The target was 2-amino-4-hydroxy-6-hydroxymethyldihydropteridine pyrophosphokinase from Porphyromonas.

Target sequence: MRERVYIALGSNIGNRASILAQAVGLLSERVGVVTVESKVVETEPVGFVSEHPFLNQVVAVDTELSPLEVLETTQNIERELGRWRKSVDGVYLDRTCDLDIILYGDRIMEEAFLTIPHKLFRERKFVLEPLAEIAPEVIDPVTGKRINELLWDVL

Starting minibinder sequence: GIYRDDKGNIYLVVPLVAEGKYKIEIEKEDEEGNVYSKSKEITEEQYDKIDKFIKKNKNKSLSDIDEEEIPDEIKELLKEFQ

Predicted complex (target, then binder):
Amino acid sequence: MRERVYIALGSNIGNRASILAQAVGLLSERVGVVTVESKVVETEPVGFVSEHPFLNQVVAVDTELSPLEVLETTQNIERELGRWRKSVDGVYLDRTCDLDIILYGDRIMEEAFLTIPHKLFRERKFVLEPLAEIAPEVIDPVTGKRINELLWDVL
Amino acid sequence: GIYRDDKGNIYLVVPLVAEGKYKIEIEKEDEEGNVYSKSKEITEEQYDKIDKFIKKNKNKSLSDIDEEEIPDEIKELLKEFQ
Repeated sequence: MRERVYIALGSNIGNRASILAQAVGLLSERVGVVTVESKVVETEPVGFVSEHPFLNQVVAVDTELSPLEVLETTQNIERELGRWRKSVDGVYLDRTCDLDIILYGDRIMEEAFLTIPHKLFRERKFVLEPLAEIAPEVIDPVTGKRINELLWDVL
Repeated sequence: GIYRDDKGNIYLVVPLVAEGKYKIEIEKEDEEGNVYSKSKEITEEQYDKIDKFIKKNKNKSLSDIDEEEIPDEIKELLKEFQ
């Protein structure tokens, strides 16, 4: 049975918009049916001393893949699109493409290599805004709050 | 939306929201792989029109779309690359 997964996309180097479009295409080929795409938002980078703003987006994907299969697939997509650059302890580098699993249905998972819901999304306006656009009434299973309530808490 | 011209250039048209404003950005990649971009502020009405155009014409080349159907804002920015 398919589950709805919400995936956040970000890019701030070179051809950012092309990278996001390619990532959405690969998600639709490899993860599942992309049912909703948020507007693309341009935001200032978090944790950077940089003039390279990010493009951010959230998509809803109906998938038959398990959470770990989604993670493996998104990591492969990141590698195929990127030729870089992971964050170095507390300092974020420019990124070709970041793909983060935000929510996977109502699942709660906490493992060394995968935390669902994403452990930092509740603090990230650049995730909450596009997520609330497409899924305002979805419940965060950890807090019991709707996504639009989480967005309100950080405004 | 990805669009290709007769010379092999690839254009990506992206309606954006930034700091409560609406923008359109066009990224051009030439046949050598060089990337150029141009953007301009647009109204919400223009954003909605462009968004509908992109969804209707998903995965089409510019040469397959009637020029009259292409929003003026897209045509104006495309001319700036020529």

All structures and changes in binding described here were computational predictions, and none was checked by experiment.

## Candidate 1: Ser37→Glu

Ser37, on the binder's fourth strand, had no lasting contact with the target. Its replacement with glutamate was predicted to be neutral, and the starting design remained the template. Glu37 found no steady partner either, which probably explained the lack of effect.

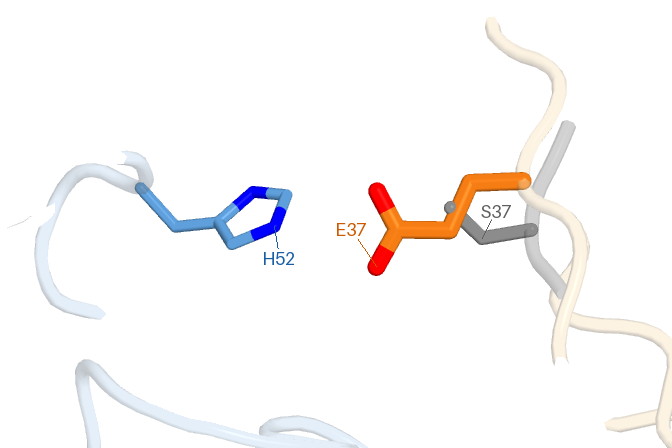
Ser37→Glu is shown with target His52, with the old side chain in gray, the new one in orange and the target in blue. Here and below, any dashes link polar atoms that lie close in one sampled model; the text goes by what most predictions agree on, which may be fewer bonds.

## Candidate 2: Leu12→Met and Ala18→Gln

On the binder's second strand, Leu12 rested against target Ala17, Ser18 and Ala21, while Ala18 only grazed target Glu42. The pair ranked about level with the template and was not kept. Met12 lost the Ala21 contact, whereas Gln18 hydrogen-bonded to target Glu42 and lay against target Glu44. Binder Leu16 also reached Glu42. These changes may have cancelled, or each may have mattered little.

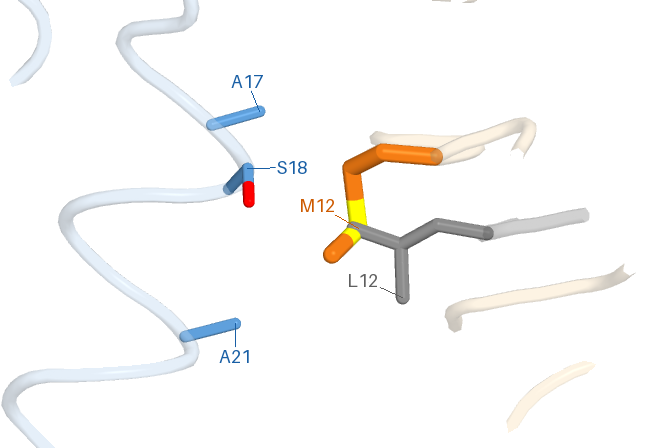
Leu12→Met is shown with target Ala17, Ser18 and Ala21.

## Candidate 3: Tyr47→Phe

Tyr47, in the binder's first helix, leaned on target Lys39. Removing its hydroxyl left predicted binding essentially unchanged, and the template stood. Phe47 held the same contact, suggesting that the ring was sufficient. Elsewhere, binder Glu19 no longer sat close to target Glu44.

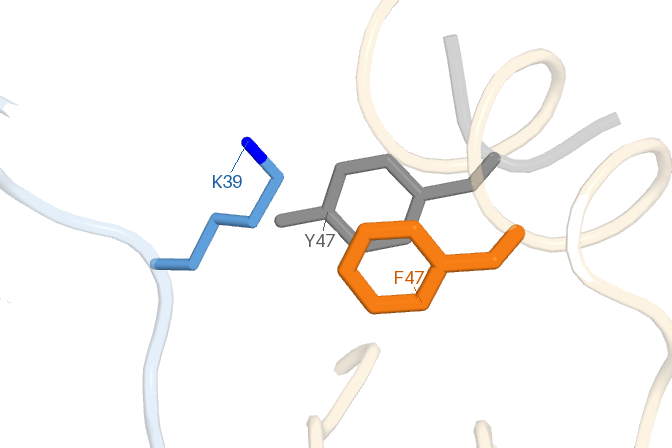
Tyr47→Phe appears beside target Lys39.

## Candidate 4: Lys23→Glu and Glu27→Lys

Two charges were reversed on the binder's third strand. Lys23 had formed a salt bridge with target Glu42. Glu27 had touched target Asn15 and Ala17 and hydrogen-bonded to the backbone of target Arg16, Ala17 and Ser18.

The candidate ranked worse and could not be placed reliably on the target. Glu23 may have repelled Glu42, and lysine at 27 could not accept hydrogen bonds as a carboxylate does, but the two effects were not separated.

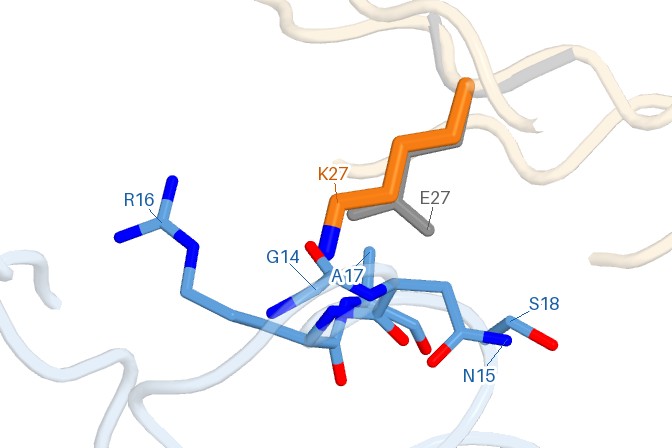
Glu27→Lys is overlaid on the template's pose beside target Gly14 through Ser18.

## Candidate 5: Leu16→Tyr and Val17→His

Binder Leu16 nestled against target Val40 and Leu55. Its neighbour Val17 touched target Lys39 and made backbone-to-backbone hydrogen bonds with target Val40 and Glu42. Together, the replacements were predicted to weaken binding. No dependable bound arrangement emerged; the larger side chains may have prevented the backbones from pairing.

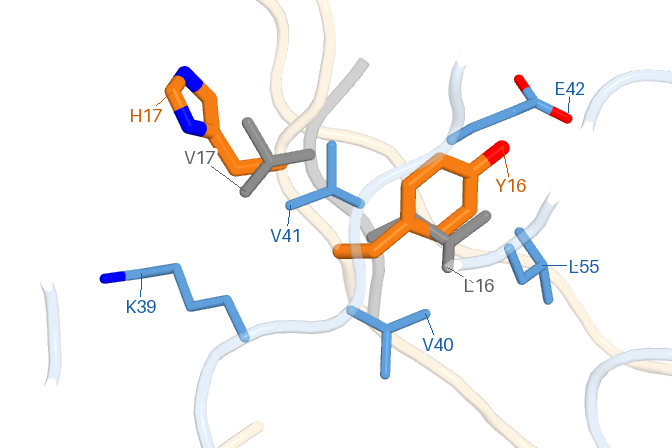
Leu16→Tyr and Val17→His are overlaid on the template's pose with target Lys39 through Glu42 and Leu55.

## Candidate 6: Leu16→Phe and Val17→Phe

The same binder residues, whose side chains met target Lys39, Val40 and Leu55, both became phenylalanine. This candidate came out behind in the prediction, with an uncertain placement. Since polar and nonpolar rings both fared poorly, bulk seemed a likelier cause than polarity, though neither position could be singled out.

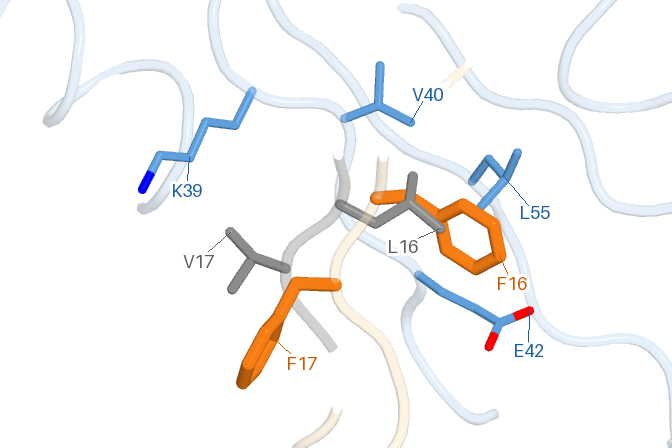
Leu16→Phe and Val17→Phe are shown with target Lys39, Val40, Glu42 and Leu55.

## Candidate 7: Glu25→Arg

Glu25, on the binder's third strand, made a salt bridge with target Arg16 but also lay near the negatively charged target Glu42. Arginine was predicted to be deleterious, and the modelled complex was too uncertain to interpret. Reversing the charge plausibly sacrificed the salt bridge and exchanged repulsion from Glu42 for repulsion from Arg16.

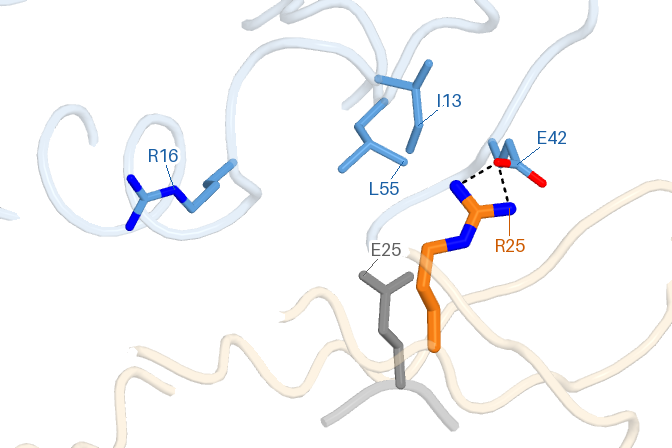
Glu25→Arg appears among target Ile13, Arg16, Glu42 and Leu55.

## Candidate 8: Glu25→Leu and Ser37→Glu

In the template, binder Glu25 paired with target Arg16 close to target Glu42, and binder Ser37 had no steady partner. The double replacement ranked far better and became the template.

Leu25 lightly brushed target Arg16, Ala17 and Leu55, while Glu37 took over the salt bridge to Arg16. Binder Leu16 traded target Leu55 for Glu42, and binder Val14 lost contact with target Ala17. Ser37→Glu alone had been neutral, so the replacements probably cooperated: leucine removed an acid beside Glu42 and freed Arg16 to pair with Glu37. Leu25 was never tried alone.

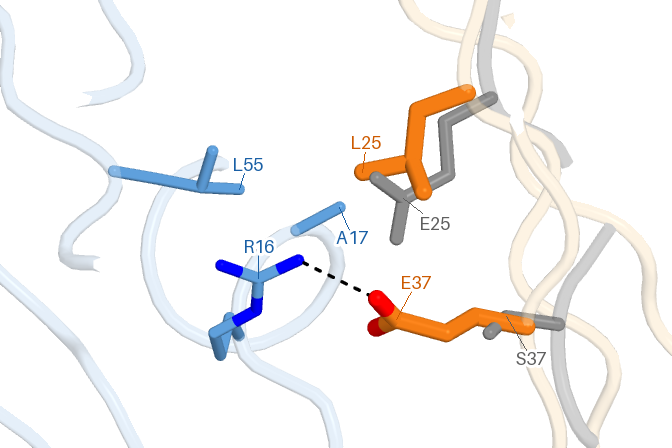
Glu25→Leu and Ser37→Glu are shown with target Arg16, Ala17 and Leu55.

## Candidate 9: Leu12→Thr

Binder Leu12 now lay against Ala17 and Ser18 in the target's helix. Threonine was predicted to strengthen binding and was carried forward. It touched the same residues, so the contacts did not explain the gain. Unlike leucine or methionine, threonine is short and β-branched, which may have suited a strand lying close to a helix.

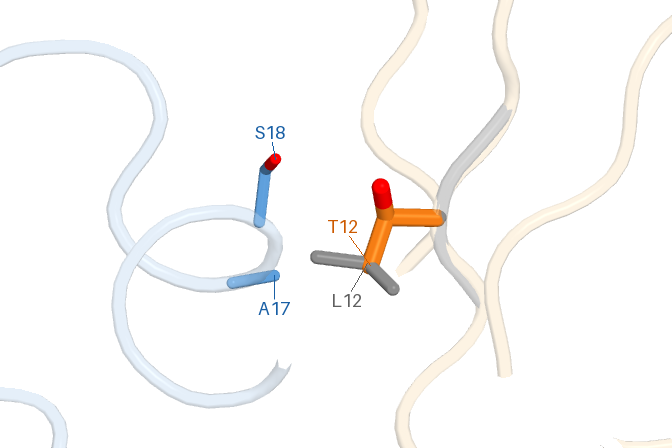
Leu12→Thr is shown with target Ala17 and Ser18, with the earlier binder superimposed on the new pose.

## Candidate 10: Val17→Ala and Glu32→Asp

Binder Val17 met target Lys39 and paired through its backbone with target Val40 and Glu42, whereas Glu32, in a binder loop, had no stable contact. The candidate ranked far worse and yielded no trustworthy placement. Losing valine's packing and strand preference was the likelier cause, although Asp32 could not be ruled out.

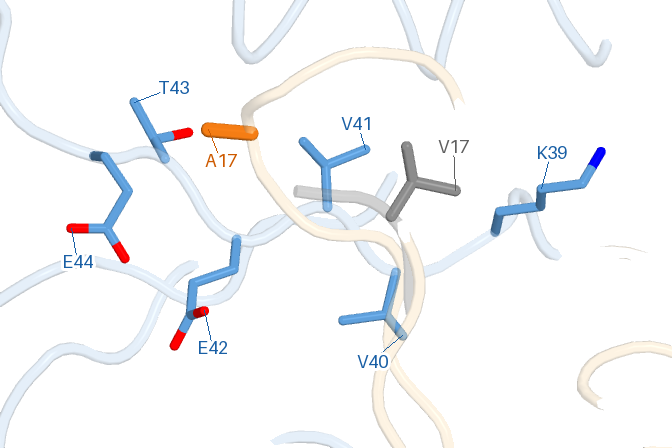
Val17→Ala is overlaid on the template's pose alongside target Lys39 through Glu44.

## Candidate 11: Tyr11→Trp

Tyr11 belonged to the binder's second strand but made no persistent contact with the target. Tryptophan was predicted to be neutral and was not adopted. The larger ring also stayed out of the interface, presumably leaving it little to contribute.

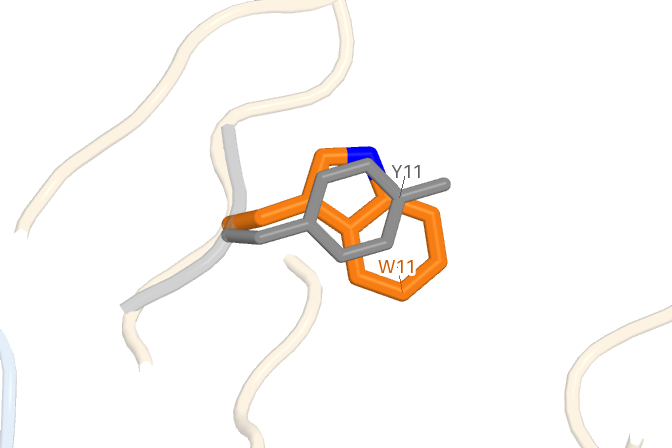
Tyr11→Trp is shown with no target residue near enough to draw.

## Candidate 12: Glu27→Leu

Binder Glu27 sat against target Asn15 and Ala17 and hydrogen-bonded to the backbone of target Arg16 through Ser18. Leucine came out far behind in the prediction. It retained only the Asn15 contact, and binder Val35 lost its own contact with that residue. Glutamate had probably capped the start of the target helix, where exposed backbone NH groups favor a negatively charged acceptor.

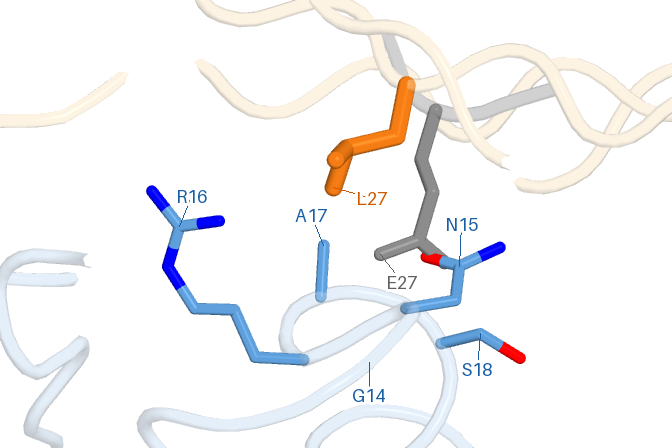
Glu27→Leu appears beside target Gly14 through Ser18.

## Candidate 13: Glu27→Phe and Glu29→Gln

Binder Glu27 bonded to the target helix's backbone, while Glu29, further along the same strand, only skimmed target Asn15. The pair was predicted to be strongly deleterious. Phe27 lay against target Asn15, Arg16 and Ala17, and Gln29 still skimmed Asn15. Aromatic packing apparently could not make up for the lost hydrogen bonds, though Gln29 may also have contributed.

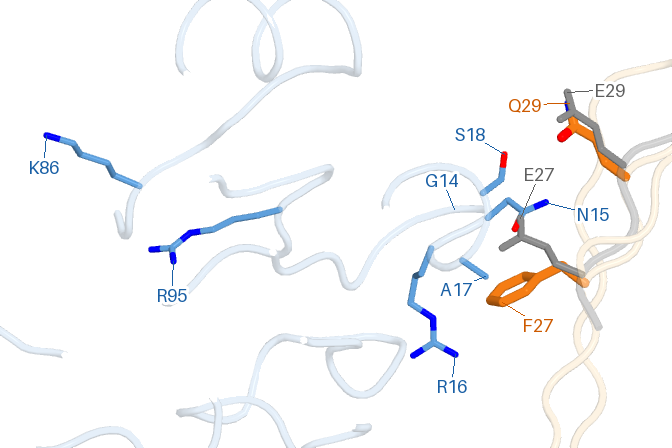
Glu27→Phe and Glu29→Gln are shown with target Gly14 through Ser18, Lys86 and Arg95.

## Candidate 14: Glu19→Asp

Glu19, in a binder loop, held its negative charge near that of target Glu44. Aspartate ranked better and joined the template. Asp19 no longer approached Glu44 and just grazed target Glu42. The shorter side chain may have eased repulsion, although the same proximity had disappeared in candidate 3 without benefit.

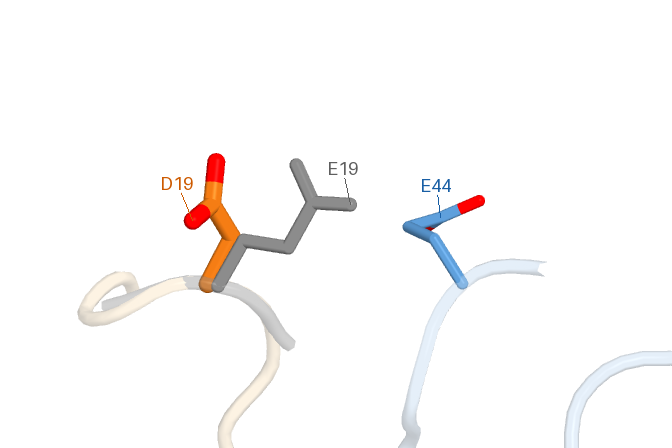
Glu19→Asp is shown with target Glu44.

## Candidate 15: Glu27→His and Glu29→Gln

Binder Glu27 still engaged the backbone of target Arg16 through Ser18, and binder Glu29 made glancing contact with target Asn15. These replacements were predicted to weaken binding greatly.

His27 touched and hydrogen-bonded to Asn15 but lost the bonds to the helix backbone; Gln29 stayed peripheral. Binder Ile2, Tyr22 and Val35 also parted from target Ala21, Lys39 and Asn15, respectively. Histidine seemed a poor substitute for the carboxylate, although its effect was not isolated.

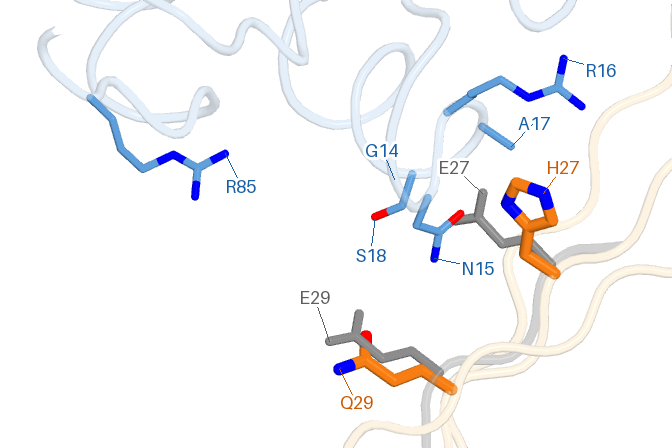
Glu27→His and Glu29→Gln appear with target Gly14 through Ser18 and Arg85.

## Candidate 16: Glu29→Trp

Binder Glu29, which scarcely reached target Asn15, was replaced on its own. The candidate ranked far worse than the template. Trp29 made fuller contact with Asn15, so the contacts offered no clear explanation; either the added bulk or the lost charge may have mattered.

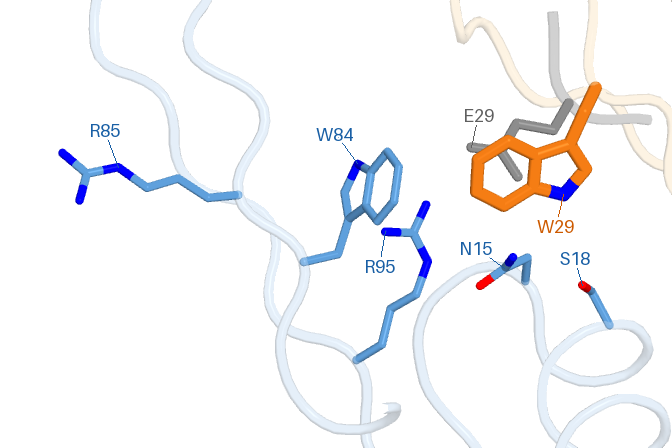
Glu29→Trp is shown with target Asn15, Ser18, Trp84, Arg85 and Arg95.

## Final design

The best design was candidate 14, which carried Leu12→Thr, Glu19→Asp, Glu25→Leu and Ser37→Glu. It ranked far better than the starting design, and its interface was predicted with confidence.

Final sequence: GIYRDDKGNIYTVVPLVADGKYKILIEKEDEEGNVYEKSKEITEEQYDKIDKFIKKNKNKSLSDIDEEEIPDEIKELLKEFQ

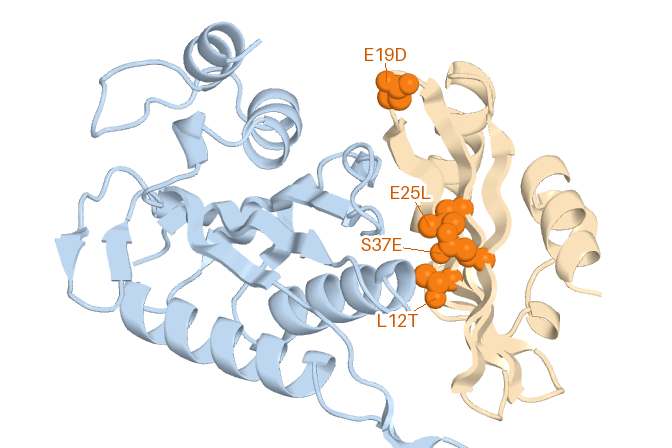
The whole final complex is shown with the target in pale blue, the binder in pale orange and side chains that differ from the start as orange spheres.

## What the predictions favored

The predictions favored two anchors on the binder. One was glutamate at 27, hydrogen-bonded to the backbone of target Arg16 through Ser18. The other was a strand paired with target Val40 and Glu42, carrying the modest aliphatic side chains of Val14, Leu16 and Val17.

Around these, the preferred binder had a compact threonine at 12, a short acid at 19, and an uncharged leucine at 25 combined with Glu37 to bridge target Arg16. It also retained Lys23 opposite target Glu42 and an aromatic ring at 47 against target Lys39.

The predictions argued against giving up Glu27, placing arginine at 25 or tryptophan at 29, installing rings at both 16 and 17 and, less certainly, shrinking Val17.